# Fitting an antibody to a thioredoxin domain

A tyrosine, able both to pack and to hydrogen-bond, sits partway along a strand of the thioredoxin domain-containing protein from Desulfurobacterium. That strand and the surrounding helices and loops form the site for an antibody Fv.

Target sequence: MKRKIAISLFLAAAFIGGCGQNKTVSQKKPAVQKDSQESKKPKCAVGYNFELTTVNGKKIKLSDFKGKVVVLQFFGTFCPTCRREIPVLNKLYEEYGGKVVVIGMNTDYEGNPPPALKQFVKEEGIKYPVVVTDQKTWMNYPGYFTGSDIIPQTFFIDKNGDVCYYGVGFAPGDEARYKAAIDKLLHG

Starting antibody: VH: QVQLVQSGAEVKETGESLNISCKVSGNSFTRYWISWVRQMPGNGLEWMGRILPAASATNYRPSFQGHVTISADKSTSTAYLQWRSLKASDTAMYYCARPRNEGGFGNYLDNALAIWGQGTMVTVSS VL: EIVMTQSPLTLPVTPGAPASISCRSSQSSRIGNGKIFVDWYLQKPGQSPQLLIYLTDDRFSGVPDRFSGSGSGTDFTLKISRVEAEDVGVYYCMQSGPISDFGQGTRLEIK

A model of the two together, with the target as the first chain:
């Protein structure tokens, strides 16, 4: 039961009648019917087409991965939460038969990846490409979408290069959320 | 059902400290951005800033940076707006508000403030 | 910092007539090539604000279809096809994004 708070004359009707949402009028049985593929598509934003060098010296662009779902993880080598996420990201990279690309976007270093980062990749068993991010890339992903300086941050990019979902931090249960987002983007 | 329930009205003097609260009931607290919005008497709405409790991440509108502190207590599912030293110009209605989508995961563009608290009136006399 | 500017600031309307409220942003994008999207809110007298339109043109659940939003670039519009007495209040636009602010508000009045 909502509590009405009697605060000065302004809040005489303090209770906001239920959520502003009406209960959605659904006359349909959810999973029983053949559904329409015309359901409303979520809005996505054009992904910034970075060009960065991997720890193995290969230059990659976001546009190289058109036709695939791309997951970007902004991370630091000193970040315990980022390191806990690595096994999950390895699994996502490997289990979709090449339809999903994961890219680690390192934030500790500047310019070309140093040997220390390549060694970190080997030691942590990272299976996916790792690059050093730059300020423009940072500003077009964490800067644009979250405005937050924390890491890790993950960005989920559809087959057309558009950013559709993101995650801030990493917590129990996020693997399932990441899989659901990837599945939605693969089938949309 | 998610509800945002704010602490009661406050009458304070210039120079005093203040902490007002926004308790979130219903779904998970820590995964949602909680925003604070000021409305001075006779004026429009002003977004002050927000917090994502799971990461203790904050964003402030620059004009409020350093004047207020936004924080959260995960154990009580409560967000706070705090002043160290109130000014008469802090007299206003303060709302907390939240999107319906999680801030740590969800469609990135839908950050609209769908759920609002009832407001906390703060009156600061000189 | 993106500033949202509304016009008109006061909008007297005959009951049943259409109404249109403009919201203009100071920039077409905060950074990079990203688009600006706008959310619209109504604050009825004595009440907390309520969401009407999100992502420029999507109606929030329970909002009557006489409300519609449109726009792109720097120019955004909220339209009410037929104003009713219950629509009285102050309308605010706000840029959708992680750091944003409201327009100054448009008071809709029945004349």
């Amino acid at each position: 039961m909502k509590r009405k708070i009697a605060i000065s004359l302004f809040l005489a009707a303090a209770f906001i009648g239920g959520c502003g949402q009406n209960k959605t009028v659904s006359q349909k049985k959810p999973a029983v019917q053949k559904d329409s593929q015309e359901s409303k598509k979520p809005k996505c934003a054009v992904g910034y087409n970075f060009e960065l060098t991997t720890v193995n010296g290969k230059k990659i662009k976001l546009s190289d991965f058109k036709g695939k779902v791309v997951v970007l993880q902004f991370f630091g080598t000193f970040c315990p939460t980022c390191r806990r996420e690595i096994p999950v990201l390895n699994k996502l990279y490997e289990e979709y038969g090449g339809k999903v690309v994961v890219i680690g976007m390192n934030t500790d270093y500047e310019g070309n990846p140093p040997p220390a980062l390549k060694q970190f990749v080997k030691e942590e068993g990272i299976k996916y490409p790792v690059v050093v991010t730059d300020q423009k890339t940072w500003m077009n992903y964490p800067g644009y979408f979250t405005g937050s300086d924390i890491i890790p941050q993950t960005f989920f990019i559809d087959k057309n290069g558009d950013v559709c979902y993101y995650g801030v931090g990493f917590a129990p249960g996020d693997e399932a959320r990441y899989k659901a987002a990837i599945d939605k983007l693969l089938h949309g | 059902q998610v509800q945002l329930v704010q602490s009661g009205a406050e009458v304070k003097e210039t120079g005093e400290s203040l902490n007002i609260s926004c308790k979130v009931s219903g779904n998970s607290f820590t995964r949602y951005w909680i925003s604070w919005v000021r409305q001075m008497p006779g004026n429009g709405l002003e977004w002050m800033g927000r917090i994502l409790p799971a990461a203790s991440a904050t964003n402030y509108r620059p004009s409020f940076q350093g004047h207020v502190t936004i924080s959260a207590d995960k154990s009580t599912s409560t967000a706070y707006l705090q002043w160290r030293s109130l000014k008469a110009s802090d007299t206003a209605m303060y709302y907390c508000a939240r999107p319906r989508n999680e801030g740590g995961f969800g469609n990135y563009l839908d950050n609209a403030l769908a759920i609002w608290g009832q407001g906390t009136m703060v009156t600061v006399s000189s | 910092e993106i500033v949202m500017t509304q016009s008109p600031l006061t909008l007297p309307v005959t009951p049943g007539a259409p109404a249109s409220i403009s919201c203009r942003s100071s920039q077409s994008s905060r950074i990079g090539n990203g688009k600006i999207f706008v959310d619209w809110y109504l604050q009825k007298p004595g009440q907390s604000p309520q969401l009407l339109i999100y992502l420029t043109d999507d109606r929030f659940s329970g909002v009557p279809d006489r409300f519609s939003g449109s726009g792109s670039g720097t120019d955004f519009t909220l339209k009410i096809s037929r104003v009713e007495a219950e629509d009285v209040g102050v309308y605010y636009c706000m840029q959708s994004g992680p750091i944003s602010d409201f327009g100054q508000g448009t008071r809709l009045e029945i004349k």

The structures and outcomes here all come from computation, with no affinity measured. Antibody residues are marked HC (heavy chain) or LC (light chain), and unmarked residues belong to the target. Numbering runs sequentially along each chain. Every trial starts from the baseline, the best design so far.

## Glutamine in place of HC Trp33, asparagine in place of HC Gly106, threonine in place of LC Ser61

What happens when a glycine against the strand gains a side chain? HC Gly106 pairs backbone to backbone with Tyr166, HC Trp33 grazes Thr146 and Tyr166, and LC Ser61 has no lasting contact.

Predicted binding is reduced, so the baseline stays. HC Asn106 only brushes Tyr165, and the other new residues engage nothing consistently. Lost backbone pairing is a plausible cause.

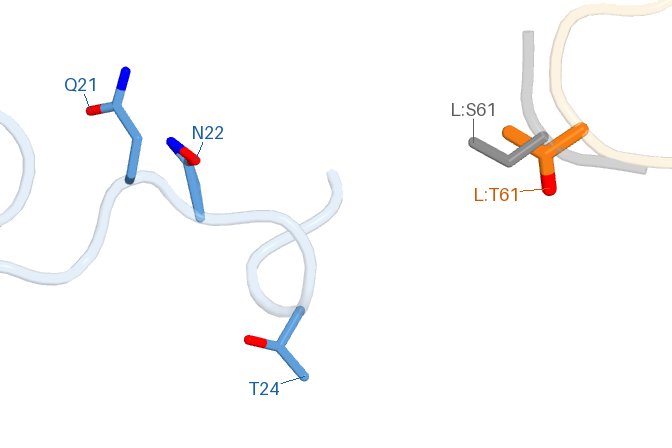
Threonine (new, orange) in place of LC Ser61 (old, gray), with the target's Gln21, Asn22 and Thr24 in blue. Throughout, dashed lines are the polar contacts of just the one model drawn; a bond that most other predictions lack is treated as absent in the text.

## Glycine in place of HC Glu102, tyrosine in place of LC Phe60

How much does a salt bridge matter? HC Glu102 forms one with Arg177, while LC Phe60 lies off the interface.

Predicted binding is essentially unchanged, and neither mutation is kept. The bridge disappears, as do some light-chain contacts, and LC Tyr60 adds none. This bridge therefore seems dispensable.

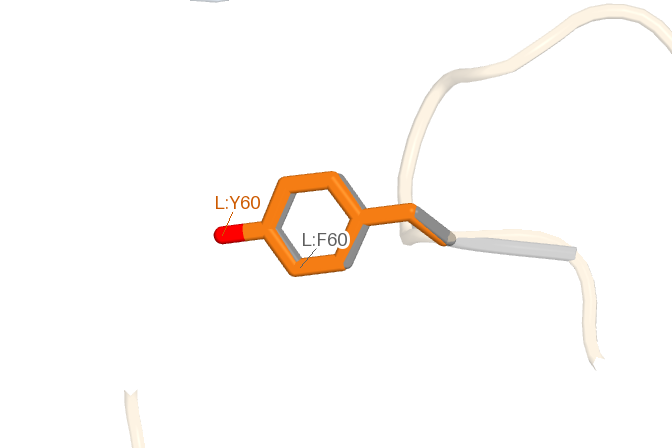
Tyrosine in place of LC Phe60, with the old antibody overlaid on the new pose and no target residue nearby.

## Serine in place of HC Phe29, valine in place of HC Ala55

What comes of shrinking one side chain and enlarging another? HC Phe29 has no regular target partner, and HC Ala55 just reaches Ile150.

Computed binding goes up, and both mutations enter the baseline. HC Val55 lightly touches Ile150, Val168, Gly169 and Phe170, and HC Ser29 grazes Arg177. As the antibody shifts, HC Arg31 gains a hydrogen bond to the Val168 backbone and packs against Ala171. Valine may suit this nonpolar patch, though either mutation could drive the shift.

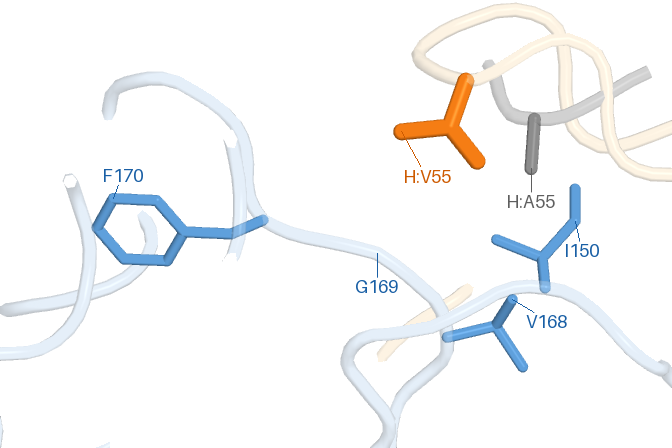
Valine in place of HC Ala55, beside Ile150, Val168, Gly169 and Phe170.

## Glycine in place of HC Asn107, phenylalanine in place of HC Tyr108

Does the third heavy-chain loop need these polar groups? HC Asn107 rests on Tyr165, and HC Tyr108 on Cys44, Ala45 and Phe145.

The pair is predicted to improve binding and carries forward. HC Gly107 only skims the target, but HC Phe108 keeps the tyrosine's partners and adds Val163, Cys164 and Tyr166. Shedding the amide and hydroxyl may let the ring settle against the strand.

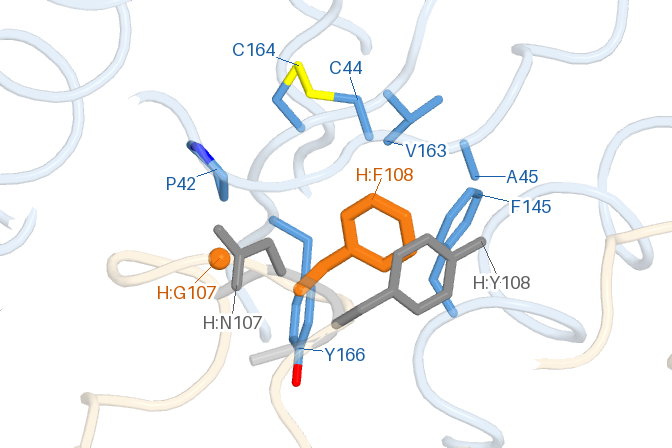
Glycine and phenylalanine in place of HC Asn107 and HC Tyr108, among Pro42, Ala45, Phe145, Val163 and Tyr166.

## Glycine in place of HC Glu102, leucine in place of HC Gly107, isoleucine in place of LC Gly34

Is extra hydrophobic surface worth a charge? HC Glu102 pairs with Arg177, HC Gly107 skims Pro42, Cys164 and Tyr165, and LC Gly34 brushes Tyr144.

Computed binding goes down, and the baseline holds. HC Leu107 packs against Pro42 and Tyr165, and LC Ile34 against Ala45, Tyr144 and Phe145. However, the salt bridge goes, along with LC Lys35's backbone hydrogen bond to Tyr144. Since losing the bridge is tolerated in an earlier trial, added bulk is the likelier problem.

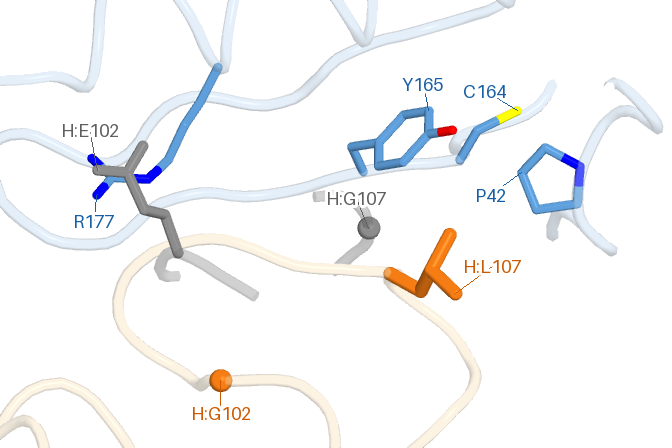
Leucine in place of HC Gly107 and glycine in place of HC Glu102, with Pro42, Cys164, Tyr165 and Arg177.

## Isoleucine in place of LC Gly32, threonine in place of LC Asp58

How does trading charge for packing play out in the light chain alone? LC Gly32 grazes Asn140, and LC Asp58 forms a salt bridge with Lys43.

Predicted binding stays about level, leaving the baseline in place. LC Ile32 lies against Asn140 and Tyr144, while LC Thr58 lets go of Lys43 and LC Lys35 loses its bond to Tyr144. Gains and losses may cancel.

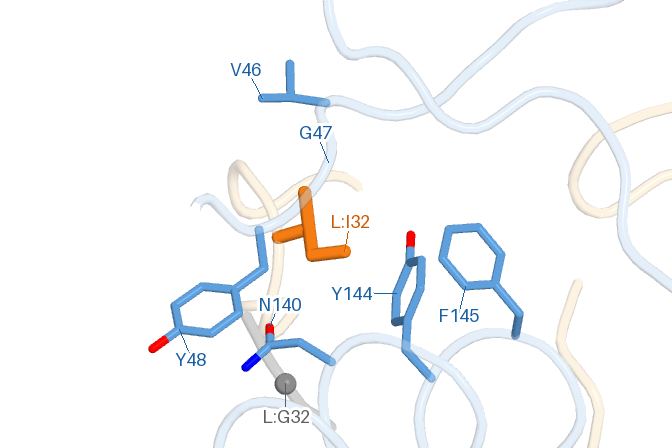
Isoleucine in place of LC Gly32, near Val46, Tyr48, Asn140 and Tyr144.

## Asparagine in place of HC Gly104, leucine in place of LC Arg30

Is there room for an amide beside the strand? HC Gly104 now pairs with the Tyr166 backbone, and LC Arg30 leans on Tyr144.

Computed binding falls sharply, and the mutations are dropped. LC Leu30 still meets Tyr144, but HC Asn104 bonds to the Val168 backbone, while HC Arg31 loses its own bond there. Disturbed hydrogen bonding along the strand may explain the fall.

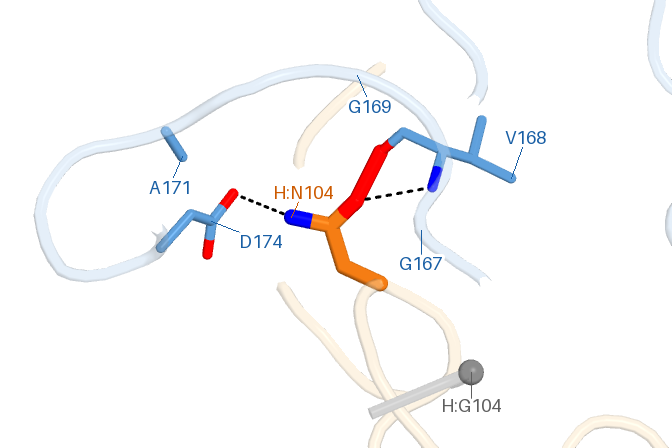
Asparagine in place of HC Gly104, with Gly167, Val168, Gly169, Ala171 and Asp174.

## Valine in place of HC Arg31, arginine in place of LC Lys35, tyrosine in place of LC Pro98

What if both sides of the interface change together? HC Arg31 forms a salt bridge with Asp174, bonds to the Val168 backbone and lies against Arg177 despite their like charges. LC Lys35's backbone bonds to Tyr144, and LC Pro98 covers Phe145, Thr146 and Gly147.

Predicted binding is greatly reduced, so the baseline stands. HC Val31 merely grazes Ala171, LC Arg35 brushes Tyr144, and LC Tyr98 misses Phe145. Valine cannot supply arginine's polar contacts, which probably contributes.

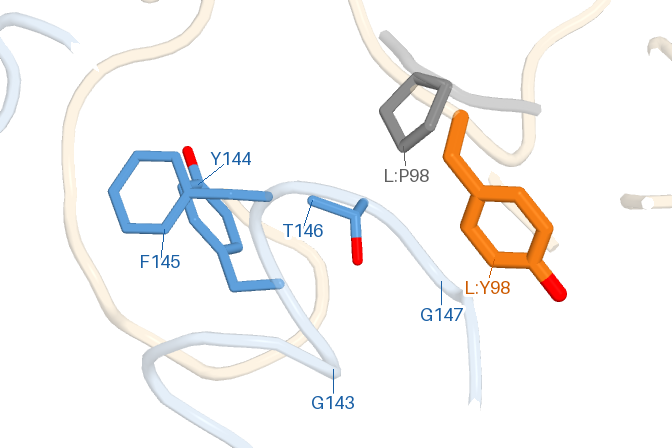
Tyrosine in place of LC Pro98, beside Gly143 through Gly147.

## Isoleucine in place of HC Phe105, lysine in place of LC Gly32

Can a branched side chain do a ring's job? HC Phe105 sits against Gly167, Arg177 and Tyr178, and LC Gly32 just reaches Asn140.

These mutations are predicted to impair binding and are set aside. HC Ile105 meets Phe156, Arg177 and Tyr178, LC Lys32 grazes Val46, and HC Trp33 loses a hydrogen bond to Tyr166. The flat ring may seat the loop better, though the lysine could share responsibility.

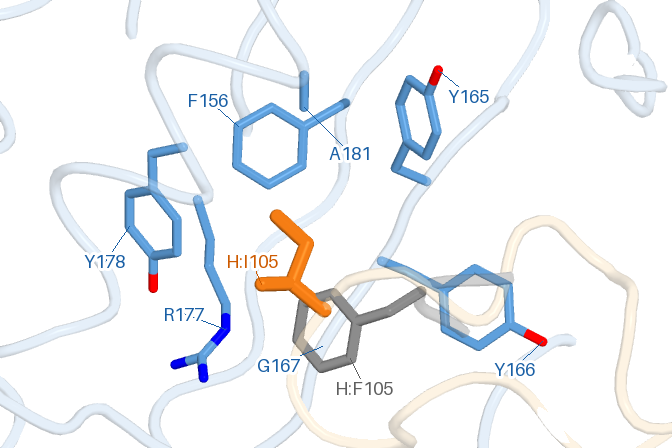
Isoleucine in place of HC Phe105, among Phe156, Gly167, Arg177 and Tyr178.

## Valine in place of HC Phe108, glycine in place of LC Asp57, arginine in place of LC Ser61

What about replacing the loop's other ring? HC Phe108 touches Cys44, Ala45, Phe145, Val163, Cys164 and Tyr166. LC Asp57 pairs with Lys43, and LC Ser61 has no stable partner.

Predicted binding is improved, making this the baseline. HC Val108 gives up Cys44 and Ala45 but adds Tyr165 and a backbone hydrogen bond with Cys164. Valine favors extended backbones, which may help it pair with the strand. Neither new light-chain residue holds the target and the Lys43 salt bridges vanish, so contacts do not explain any benefit from those mutations.

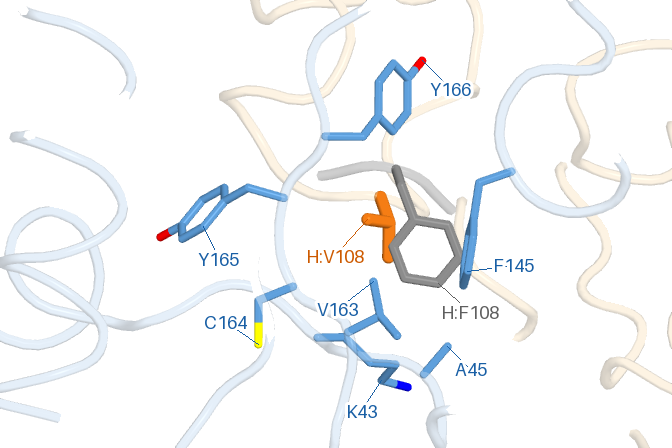
Valine in place of HC Phe108, with Phe145 and Val163 through Tyr166.

## Glutamate in place of HC Val55, phenylalanine in place of both HC Gly107 and HC Val108

How does the site take an acid and adjacent rings? HC Val55 rests on Val168 and Gly169, HC Gly107 skims Pro42 and the strand, and HC Val108 contacts Phe145 and Val163 through Tyr166.

Computed binding drops steeply, and nothing carries forward. HC Glu55 keeps only Gly169. HC Phe107 meets Pro42 and Tyr165, HC Phe108 packs toward Cys44 and Ala45, and HC Gly104 loses its Tyr166 bond. Crowding, or charge beside nonpolar Val168, could be responsible.

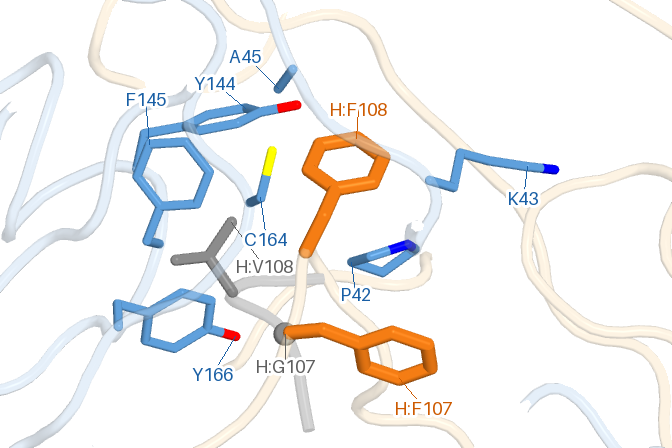
Phenylalanines in place of HC Gly107 and HC Val108, among Pro42, Ala45, Phe145, Cys164 and Tyr166.

## Isoleucine in place of HC Glu102, valine in place of HC Gly103

Do nonpolar side chains suit this stretch? HC Glu102 pairs with Arg177, and HC Gly103 brushes Tyr166.

Predicted binding is reduced, and the baseline remains. HC Ile102 packs against Arg177 and HC Val103 against Tyr166, but HC Val55 slides from Val168 and Gly169 to Ile150. That displacement may outweigh the new packing.

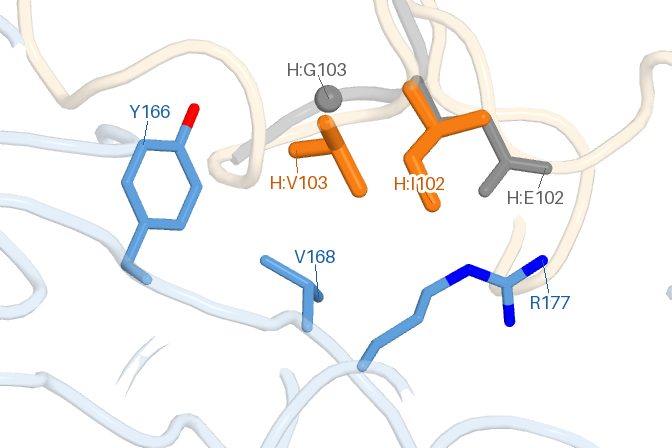
Isoleucine and valine in place of HC Glu102 and HC Gly103, with Tyr166, Val168 and Arg177.

## Asparagine in place of HC Val108, threonine in place of HC Leu109

Do polar side chains suit the stretch further along? HC Val108 lies against Phe145 and the strand, and HC Leu109 against Lys43.

Computed binding goes down, so both are discarded. HC Asn108 leaves the strand for Ala45 and the Lys43 backbone, while HC Thr109 disengages. Hydrophobic side chains likely help hold the loop here.

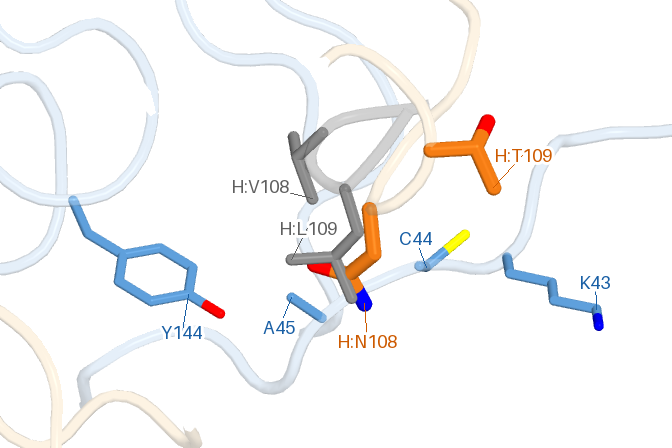
Asparagine and threonine in place of HC Val108 and HC Leu109, near Lys43, Cys44, Ala45 and Tyr144.

## Serine in place of HC Gly103, aspartate in place of HC Gly107

What do small polar side chains do at these glycines? HC Gly103 grazes Tyr166, and HC Gly107 skims Pro42, Cys164 and Tyr165.

Predicted binding hardly moves, and the baseline is retained. HC Ser103 makes only light contacts, while HC Asp107 meets Lys43 and bonds to its backbone. Losses elsewhere, including HC Trp33's bond to Tyr166, may offset this.

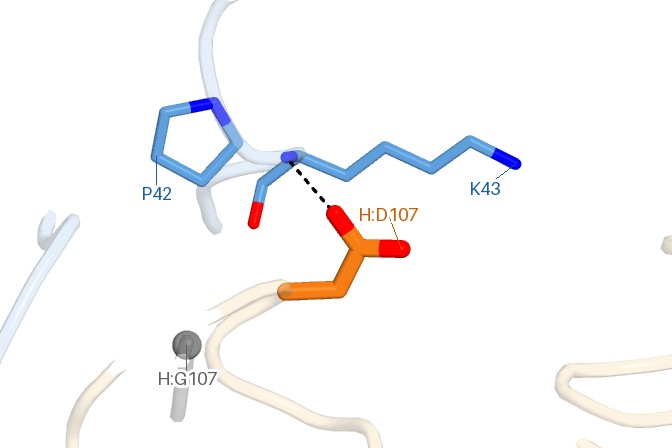
Aspartate in place of HC Gly107, beside Pro42 and Lys43.

## Asparagine in place of HC Arg31, tyrosine in place of LC Pro98

Can a neutral amide stand in for arginine? HC Arg31 engages Val168, Asp174 and Arg177, while LC Pro98 covers Phe145 through Gly147.

The combination is predicted to impair binding and is not kept. HC Asn31 has no lasting contact. LC Tyr98 bonds to the Gly143 backbone and rests on Tyr144, Thr146 and Gly147, apparently too little to compensate.

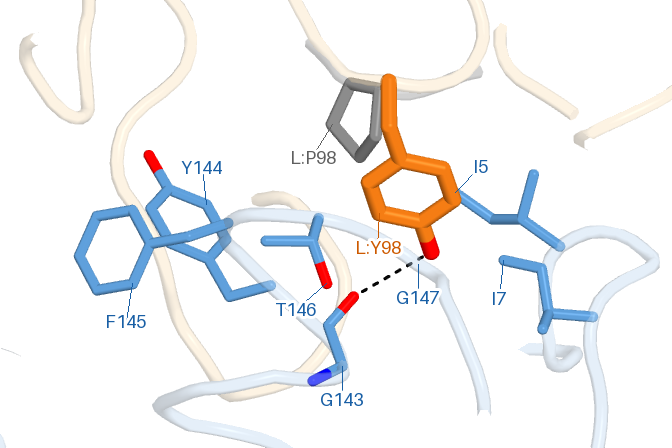
Tyrosine in place of LC Pro98, with Ile5, Ile7 and Gly143 through Gly147.

## Serine in place of HC Arg31, glycine in place of HC Leu109

What follows from trimming both side chains? HC Arg31 reaches Val168, Asp174 and Arg177, and HC Leu109 leans on Lys43.

Computed binding goes down by a wide margin, and the baseline stays. HC Ser31 only brushes Ala171 and Arg177, and HC Gly109 loses Lys43. The missing arginine is again a suspect, though no trial isolates it.

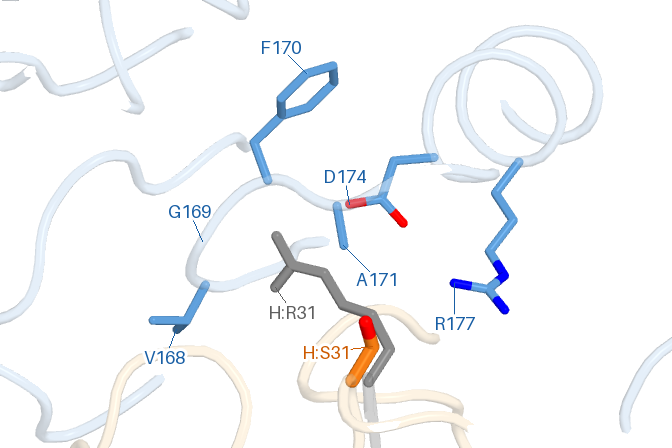
Serine in place of HC Arg31, near Val168, Ala171, Asp174 and Arg177.

## Threonine in place of HC Arg50, valine in place of HC Leu52

How do shorter side chains fare in the second heavy-chain loop? HC Arg50 hydrogen-bonds to the Thr146 backbone, and HC Leu52 grazes Val168.

Predicted binding is much reduced, and both are dropped. Neither new residue holds the target, and the antibody adopts a different pose. The arginine's long reach may help set its orientation.

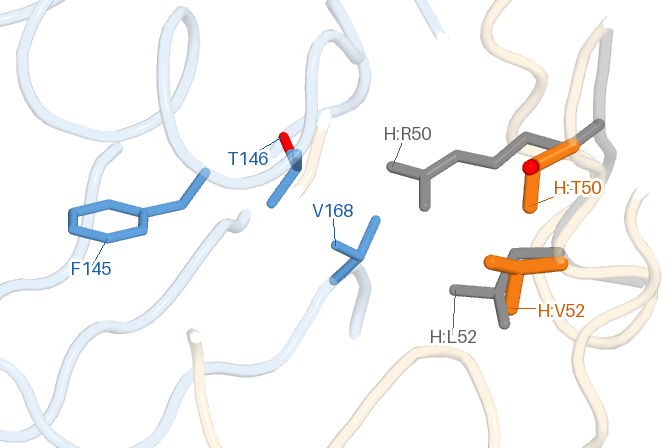
Threonine and valine in place of HC Arg50 and HC Leu52, with Phe145, Thr146 and Val168.

## What this target wants

The best design carries HC Ser29, HC Val55, HC Gly107, HC Val108, LC Gly57 and LC Arg61. Its predicted binding is far better than the starting antibody's, and its interface is modelled with confidence.

Final antibody: VH: QVQLVQSGAEVKETGESLNISCKVSGNSSTRYWISWVRQMPGNGLEWMGRILPAVSATNYRPSFQGHVTISADKSTSTAYLQWRSLKASDTAMYYCARPRNEGGFGGVLDNALAIWGQGTMVTVSS VL: EIVMTQSPLTLPVTPGAPASISCRSSQSSRIGNGKIFVDWYLQKPGQSPQLLIYLTGDRFRGVPDRFSGSGSGTDFTLKISRVEAEDVGVYYCMQSGPISDFGQGTRLEIK

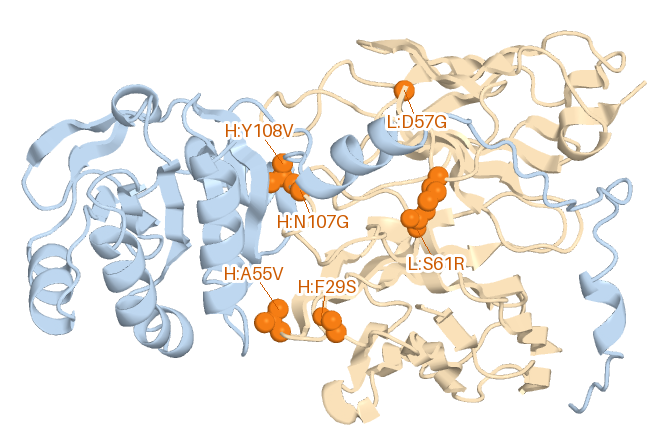
The final complex, with the target pale blue, the antibody pale orange and the mutated side chains as orange spheres.

Because mutations come in groups, preferences at single positions are inferences. The predictions favor a loop lying closely along the target strand, with backbone hydrogen bonds from HC Gly104 to Tyr166 and from HC Val108 to Cys164. Nonpolar packing supports it: a compact side chain at HC 108, a ring at HC 105 against Arg177 and Tyr178, leucine at HC 109 against Lys43, and valine at HC 55 beside Val168.

Around that core, they favor long arginines at HC 31, reaching Asp174 and Val168, and at HC 50, reaching Thr146. HC Trp33 bonds to Tyr166, while the light chain covers Tyr144 through Gly147. The salt bridges to Lys43 and Arg177 appear less important.

The predictions argue against bulky hydrophobic residues at HC 107, asparagine at HC 104, HC 106 or HC 108, an acid at HC 55, and shortening either arginine. New packing seems worth little when it pulls the antibody away from its backbone hydrogen bonds.